The target is the crossover junction endodeoxyribonuclease RuvC from Wolbachia pipientis wMel.

Target sequence: MVKIIGLDPGISKTGWAIISLNEKNNIEFLGGGTISTDGKLGTGERLHIIFEQLKKVISLYSPNEAAVEKIFVNKNPKSSLTLGYARGVVILALKITKLTMNEYDANYVKKSITGNGHADKDQIIFMVKQIVKNLSIKCHHVADALAVAICHAYTKGSCFVE

Starting nanobody, numbered sequentially rather than by an antibody scheme: QVQLQESGGGTVQPGGSLKLSCSAAPEGTVFLLSMGWFRQAPGQEREFVAGIRWFSGRAYYADSVKGRFTISRDNAMNAVYLQMNSVKAEDTAVYYCAAKAVPLGVRSRGIVEYWGQGTQVTVSS

This is the structural model for those sequences.
Amino acid sequence: MVKIIGLDPGISKTGWAIISLNEKNNIEFLGGGTISTDGKLGTGERLHIIFEQLKKVISLYSPNEAAVEKIFVNKNPKSSLTLGYARGVVILALKITKLTMNEYDANYVKKSITGNGHADKDQIIFMVKQIVKNLSIKCHHVADALAVAICHAYTKGSCFVE
Amino acid sequence: QVQLQESGGGTVQPGGSLKLSCSAAPEGTVFLLSMGWFRQAPGQEREFVAGIRWFSGRAYYADSVKGRFTISRDNAMNAVYLQMNSVKAEDTAVYYCAAKAVPLGVRSRGIVEYWGQGTQVTVSS
């Protein structure tokens, strides 16, 4: 059994989801949530909150592997920079807890979940709910974190050896 | 439900070459994650030969065939191929096509393994 943490970094809300992949290649949802930071706090304090809370999630669930969606630079420099801050803290937390970070293209993640690399948010949420049982998704950050975790499980479970 | 159809088996001399093919049909019923080849000689357990990740095209091999066998795929045809070069007597076996895929249009079942019926390869002088 392998436990995978999926992550959707964001300075205001960082999504996380934990799944397991068993020896029969069945996927089970173990937990998910968001790490929220108050916009009135300084950047350093917000990043510290993300770091400490992510370490607590990792300690609680003891995942074996981590998955994150690859980033792309958009035209908004401010949002790219704050995403960079949050992603940097996530990378550090994964490194300190000795997890290998696996990155996936957004289109590949969507295709692995829905069969369509250009699927919209509602299609992703719908298919994630079909793929895993016992799931209550209230925000897209958890859905995005879960989608990349499932994509990693599929990629890992597709190998005939190991 | 997808079915795997192997072809290309037969008799080949030591040091010779043979190409196996396998196609997955009908199209659009699964999301293919990987395809590959296993083999089983009489009295032996089925063993892995070669696999290929479907979208990336990354191939991986058992040590016993590395450098002699090449796996490739054609995404448009939903087909995988095994080029067997420099074959040896110990390559004699029934070769099985395998696929790992996620069924489409059904509630989640995770990754499913599919198997062909096998094709005989005989290496003889």

Nothing was measured in a lab: all structures and outcomes are computed predictions.

The first candidate is S34M+S108K. Binder S34, in CDR1, rests against target S158 and hydrogen-bonds to its backbone, while S108, in CDR3, shares a backbone hydrogen bond with target Q130. Does this pair damage the predicted interface?

Result: Yes, binding likely suffers badly, and the model finds no reliable way to dock the binder. Methionine cannot replace the serine's hydroxyl, which may matter, though the lysine could also be responsible. The starting sequence remains the working design.

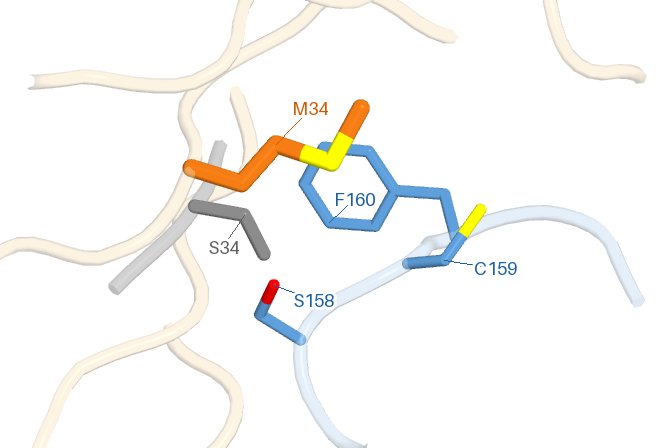
S34M beside target S158, C159 and F160, with the old side chain gray, the new one orange and target residues blue. These views use one predicted model apiece and draw its polar contacts as dashes; the text follows the consensus of the predictions, so the two can differ.

Binder Y60, in CDR2, lies against target C159 and V161 and hydrogen-bonds to the backbone of F160. Binder V102, in CDR3, touches target Y154. What is the verdict on Y60M+V102Y?

Result: Predicted to be detrimental, with no dependable placement of the binder. Methionine lacks tyrosine's ring and hydroxyl, and the larger residue at 102 may crowd target Y154.

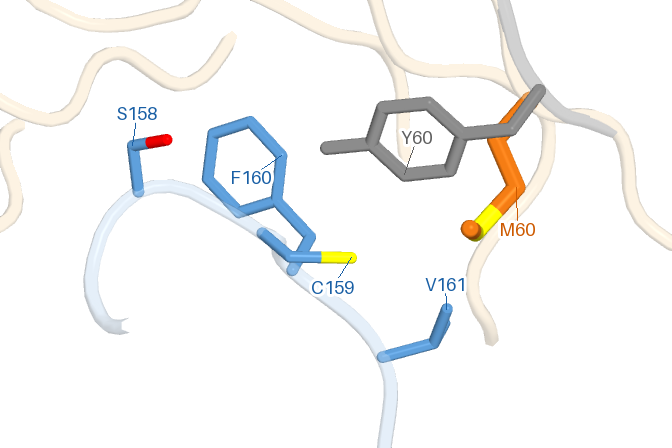
Y60M overlaid on the earlier pose, near target C159, F160 and V161.

Binder R53, in CDR2, hydrogen-bonds to target S158 and the backbone of T155. Suppose we shorten it and also replace the tyrosine beside target V161, making R53H+Y60L. What happens to binding?

Result: Predicted binding decreases, and the arrangement of the complex is uncertain. Histidine may not reach arginine's partners, and leucine has no side-chain hydrogen bond to offer.

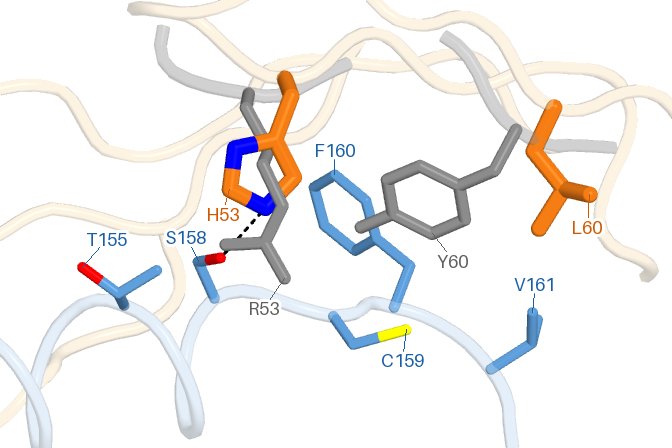
R53H+Y60L with target T155, S158, F160 and V161.

Binder G36, in CDR1, only grazes target F160, and S108 meets target Q130 through its backbone. Is G36S+S108Y predicted to improve on the working design?

Result: No, it is a large step backward, without a trustworthy pose. Both mutations add bulk, so crowding is plausible at either site.

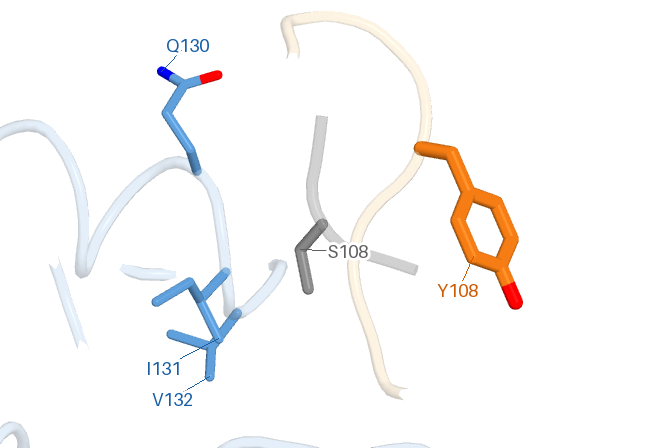
S108Y overlaid on the earlier pose, near target Q130, I131 and V132.

Binder K100, in CDR3, hydrogen-bonds to the backbones of target G157 and C159 and lies along S158 and F160. Binder S34 bonds to the same stretch. Does S34Q+K100W gain or lose affinity?

Result: It loses a great deal of predicted affinity and has no convincing docking position. Lysine's amine suits exposed backbone carbonyls, and a rigid tryptophan probably cannot serve both. Glutamine may also be too long for position 34.

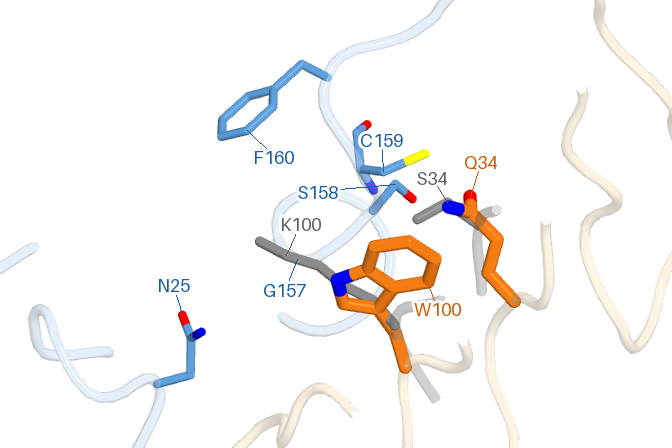
S34Q+K100W with target G157, S158, C159 and F160.

Binder F31, in CDR1, leans on target K111 and S112, while Y60 covers target C159 and V161. Is F31I+Y60E likely to strengthen binding?

Result: No, the prediction is that it weakens it, and the binder's placement is unresolved. Glutamate would put a charge against nonpolar side chains, though the branched isoleucine may contribute too.

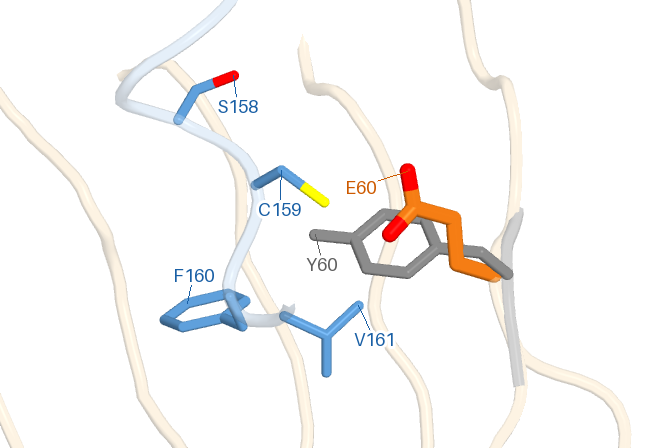
Y60E overlaid on the earlier pose, near target C159, F160 and V161.

Binder F55, in CDR2, sits against target Y108 and K111. Binder I111, in CDR3, nestles among target N25, Y154 and G157. Does F55T+I111F damage the interface?

Result: Yes, modelled binding suffers, and no reliable complex emerges. Threonine gives up a flat ring beside the target's tyrosine, while phenylalanine may overfill the space at binder position 111.

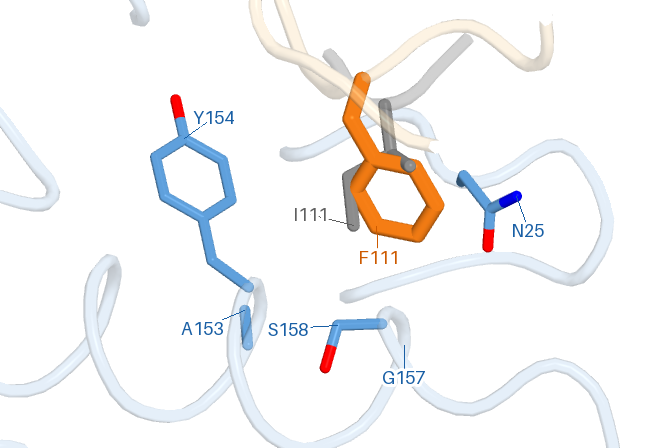
I111F with target N25, Y154 and G157.

Binder M35, in CDR1, just brushes target F160. What is the verdict on M35F+I111F, which also replaces the isoleucine beside target Y154?

Result: Detrimental in the prediction, with the pose again uncertain. Two losses sharing I111F cast suspicion on that mutation, although it is never tested alone.

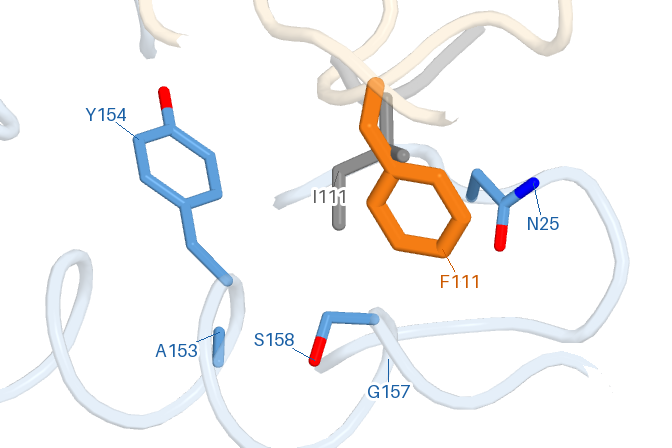
I111F among target N25, A153, Y154 and G157.

Suppose we introduce Y60W+S108R, enlarging the binder residue that bonds to target F160 and the one that bonds to target Q130. What happens to binding?

Result: It is expected to decrease, and the model cannot place the binder with confidence. Tryptophan keeps an aromatic surface but puts its hydrogen-bond donor elsewhere, so a ring alone may not suffice. The long, charged arginine is another possible cause.

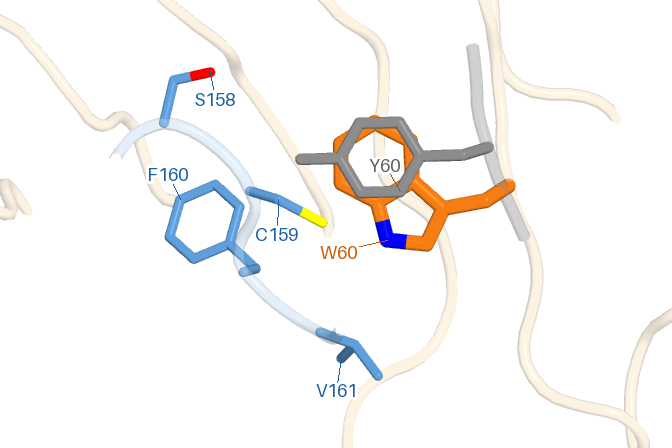
Y60W with target C159, F160 and V161.

F55V+Y60I replaces two CDR2 rings, one against target Y108 and K111, the other against target C159 and V161. Is it predicted to be an improvement?

Result: No, it is a step backward, with no dependable docking. Both replacements are hydrophobic, suggesting that at least one site needs a particular shape or hydrogen bond as well.

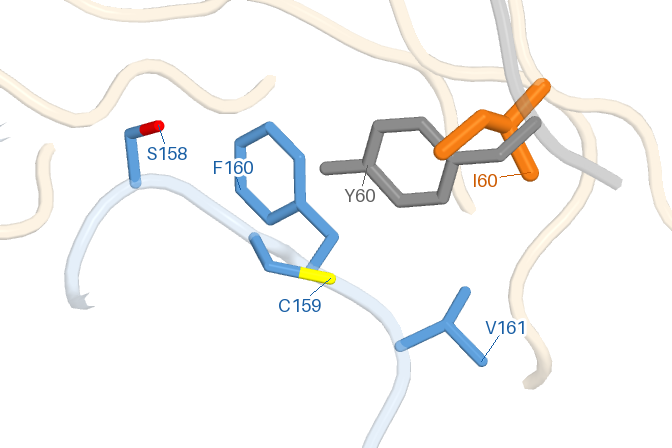
Y60I with target C159, F160 and V161.

F31Y+V102W adds a hydroxyl to the binder ring beside target K111 and S112, and enlarges the valine on target Y154. Does it gain or lose affinity?

Result: Predicted affinity falls sharply, and the binding position is unclear. Both aromatic replacements of V102 belong to losing pairs, which hints at limited room there without clearing F31Y.

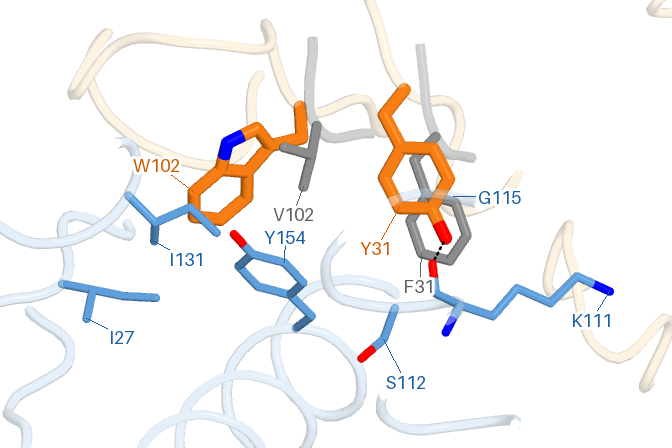
F31Y+V102W with target K111, S112 and Y154.

Binder R53 hydrogen-bonds to target T155 and S158, and S108 to target Q130. Is R53Q+S108N likely to strengthen binding?

Result: Yes, it is predicted to, and this candidate becomes the working design. Q53 keeps the bond to target S158 but not to T155. N108 loses the Q130 bond and only grazes target N26 and K133. These contacts do not explain the gain, but they suggest that neither lost bond is essential.

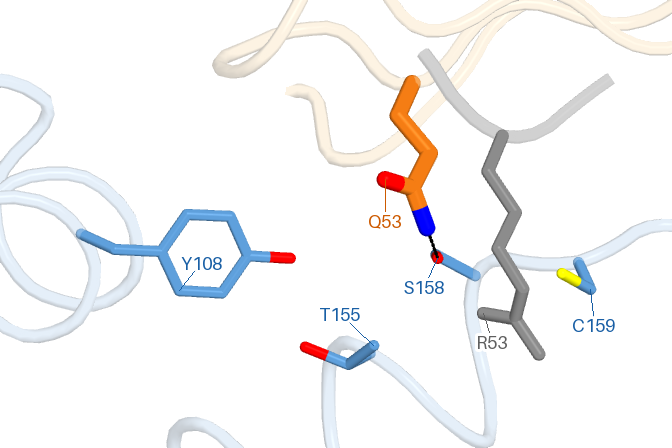
R53Q with target Y108, T155, S158 and C159.

In this working design, binder R109, in CDR3, lies on target Q130 and I131. Y60 still touches target C159 and V161 and bonds to F160. Does Y60R+R109Y damage the interface?

Result: Yes, computed binding suffers. Y109 keeps the same neighbors, whereas R60 trades the tyrosine's packing and hydrogen bond for a bond to the backbone of target V161. That points to position 60 as the likelier cause.

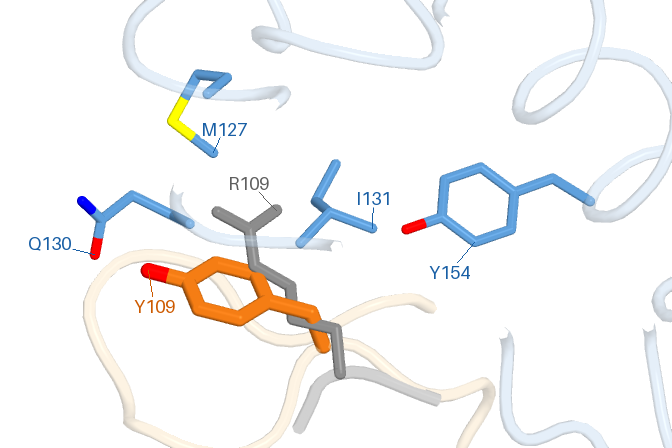
R109Y near target Q130 and I131, with the old binder overlaid on the new pose.

Binder F55 now rests on target Y108, and V106, in CDR3, has no lasting contact with the target. What is the verdict on F55H+V106T?

Result: Predicted to be beneficial, so both mutations are carried forward. H55 stays on target Y108, and T106 remains out of steady contact. Binder Q53 and K100 gain packing on target C159, while binder R109 loses it on target I131 and binder I111 on target N25.

Unlike threonine or valine, histidine preserves a flat ring at 55, which may suit the target's tyrosine. Either mutation could nevertheless account for the gain.

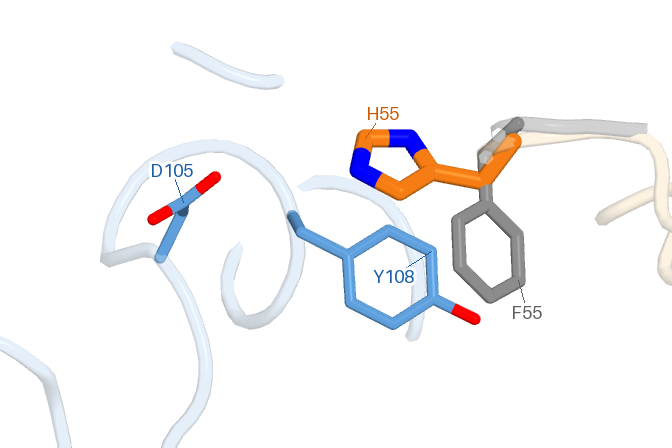
F55H near target D105 and Y108, with the old binder overlaid on the new pose.

In CDR1, binder T29 skims target T114 and G115, and F31 currently contacts target Y108, K111 and S112. Suppose we introduce T29I+F31L. What happens to binding?

Result: Predicted binding increases, and the working design takes on both mutations. The binder shifts, placing L31 against target I113 and T114, while I29 has no steady contact. Binder S34 gains packing on target S158 and L104 on target I131, and the backbone of binder G110 bonds to target N26. Binder L33 loses its contact with target S158, and Q53 and Y60 their packing on target C159.

Leucine's shape may fit this patch better than the ring or the earlier isoleucine, but I29 could also drive the shift.

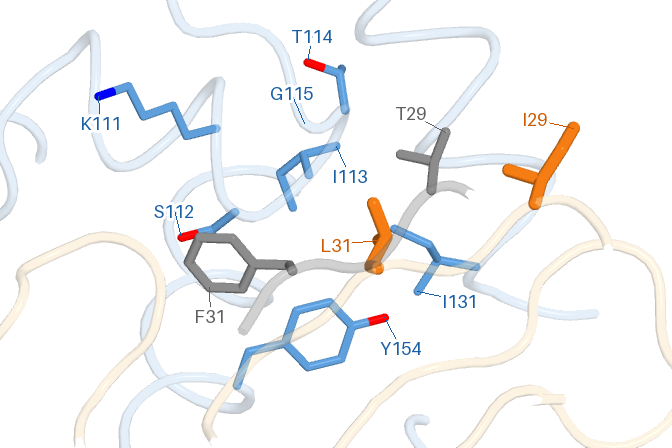
T29I+F31L with target K111, S112, I113, T114 and G115.

Binder L31 now sits on target I113 and T114, and L104, in CDR3, on target Q130 and I131. Is L31M+L104A predicted to improve on the working design?

Result: No, it is a large step backward. M31 moves to target S112, A104 makes no lasting contact, and binder G110 loses its bond to target N26. Giving up two nonpolar contact patches together probably explains the drop.

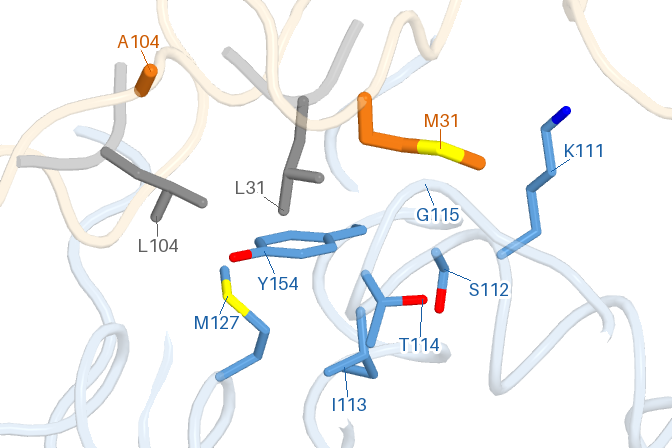
L31M+L104A with target S112, I113, T114 and M127.

In CDR3, binder A99 lightly touches target F160, and G110 bonds through its backbone to target N26. Does A99I+G110R gain or lose affinity?

Result: It loses predicted affinity. I99 adds no real packing, and R110 merely brushes target K24, N25 and N26, without the hydrogen bond. Binder L31 slides from target I113 and T114 to K111, S112 and Y154, and binder S34 loses its bond to target S158. Glycine may allow a backbone shape that arginine disfavors.

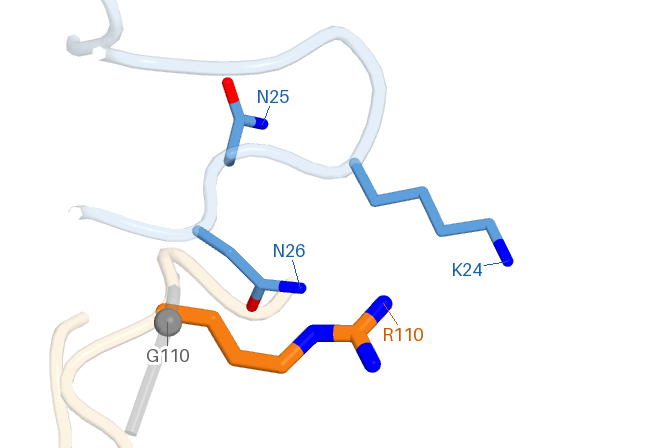
G110R with target K24, N25 and N26.

The best design overall carries T29I+F31L+R53Q+F55H+V106T+S108N. It is predicted to bind far better than the start, with moderate confidence in its interface.

Final sequence: QVQLQESGGGTVQPGGSLKLSCSAAPEGIVLLLSMGWFRQAPGQEREFVAGIQWHSGRAYYADSVKGRFTISRDNAMNAVYLQMNSVKAEDTAVYYCAAKAVPLGTRNRGIVEYWGQGTQVTVSS

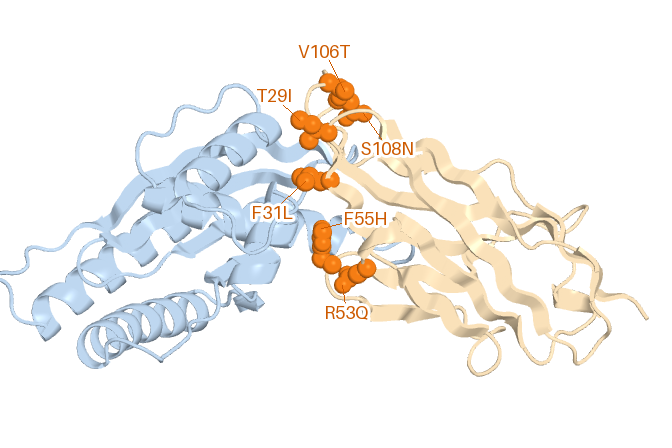
The final complex, with the target pale blue, the binder pale orange and side chains that differ from the start shown as orange spheres.

The predictions favor a binder that grips target Y154 through V161. Binder F38, F48 and A98 provide nonpolar surface for target F160, and L33, V102 and I111 do so for target Y154. Hydrogen bonds come from a small serine at binder position 34, glutamine at 53, tyrosine at 60 and lysine at 100, mostly to the target's backbone.

Around this core, they favor leucine at binder position 31 against target I113 and T114, and a ring such as histidine at 55 against target Y108. In CDR3, L104 and R109 meet target Q130 and I131, while the backbones of G110 and I111 bond to target N26 and N25.

They disfavor replacing binder Y60, enlarging S34, putting aromatic residues at 100, 102 or 111, placing long or bulky side chains at 108 or 110, and trimming L104. Because every mutation was tested in a pair, these preferences for individual positions remain inferences.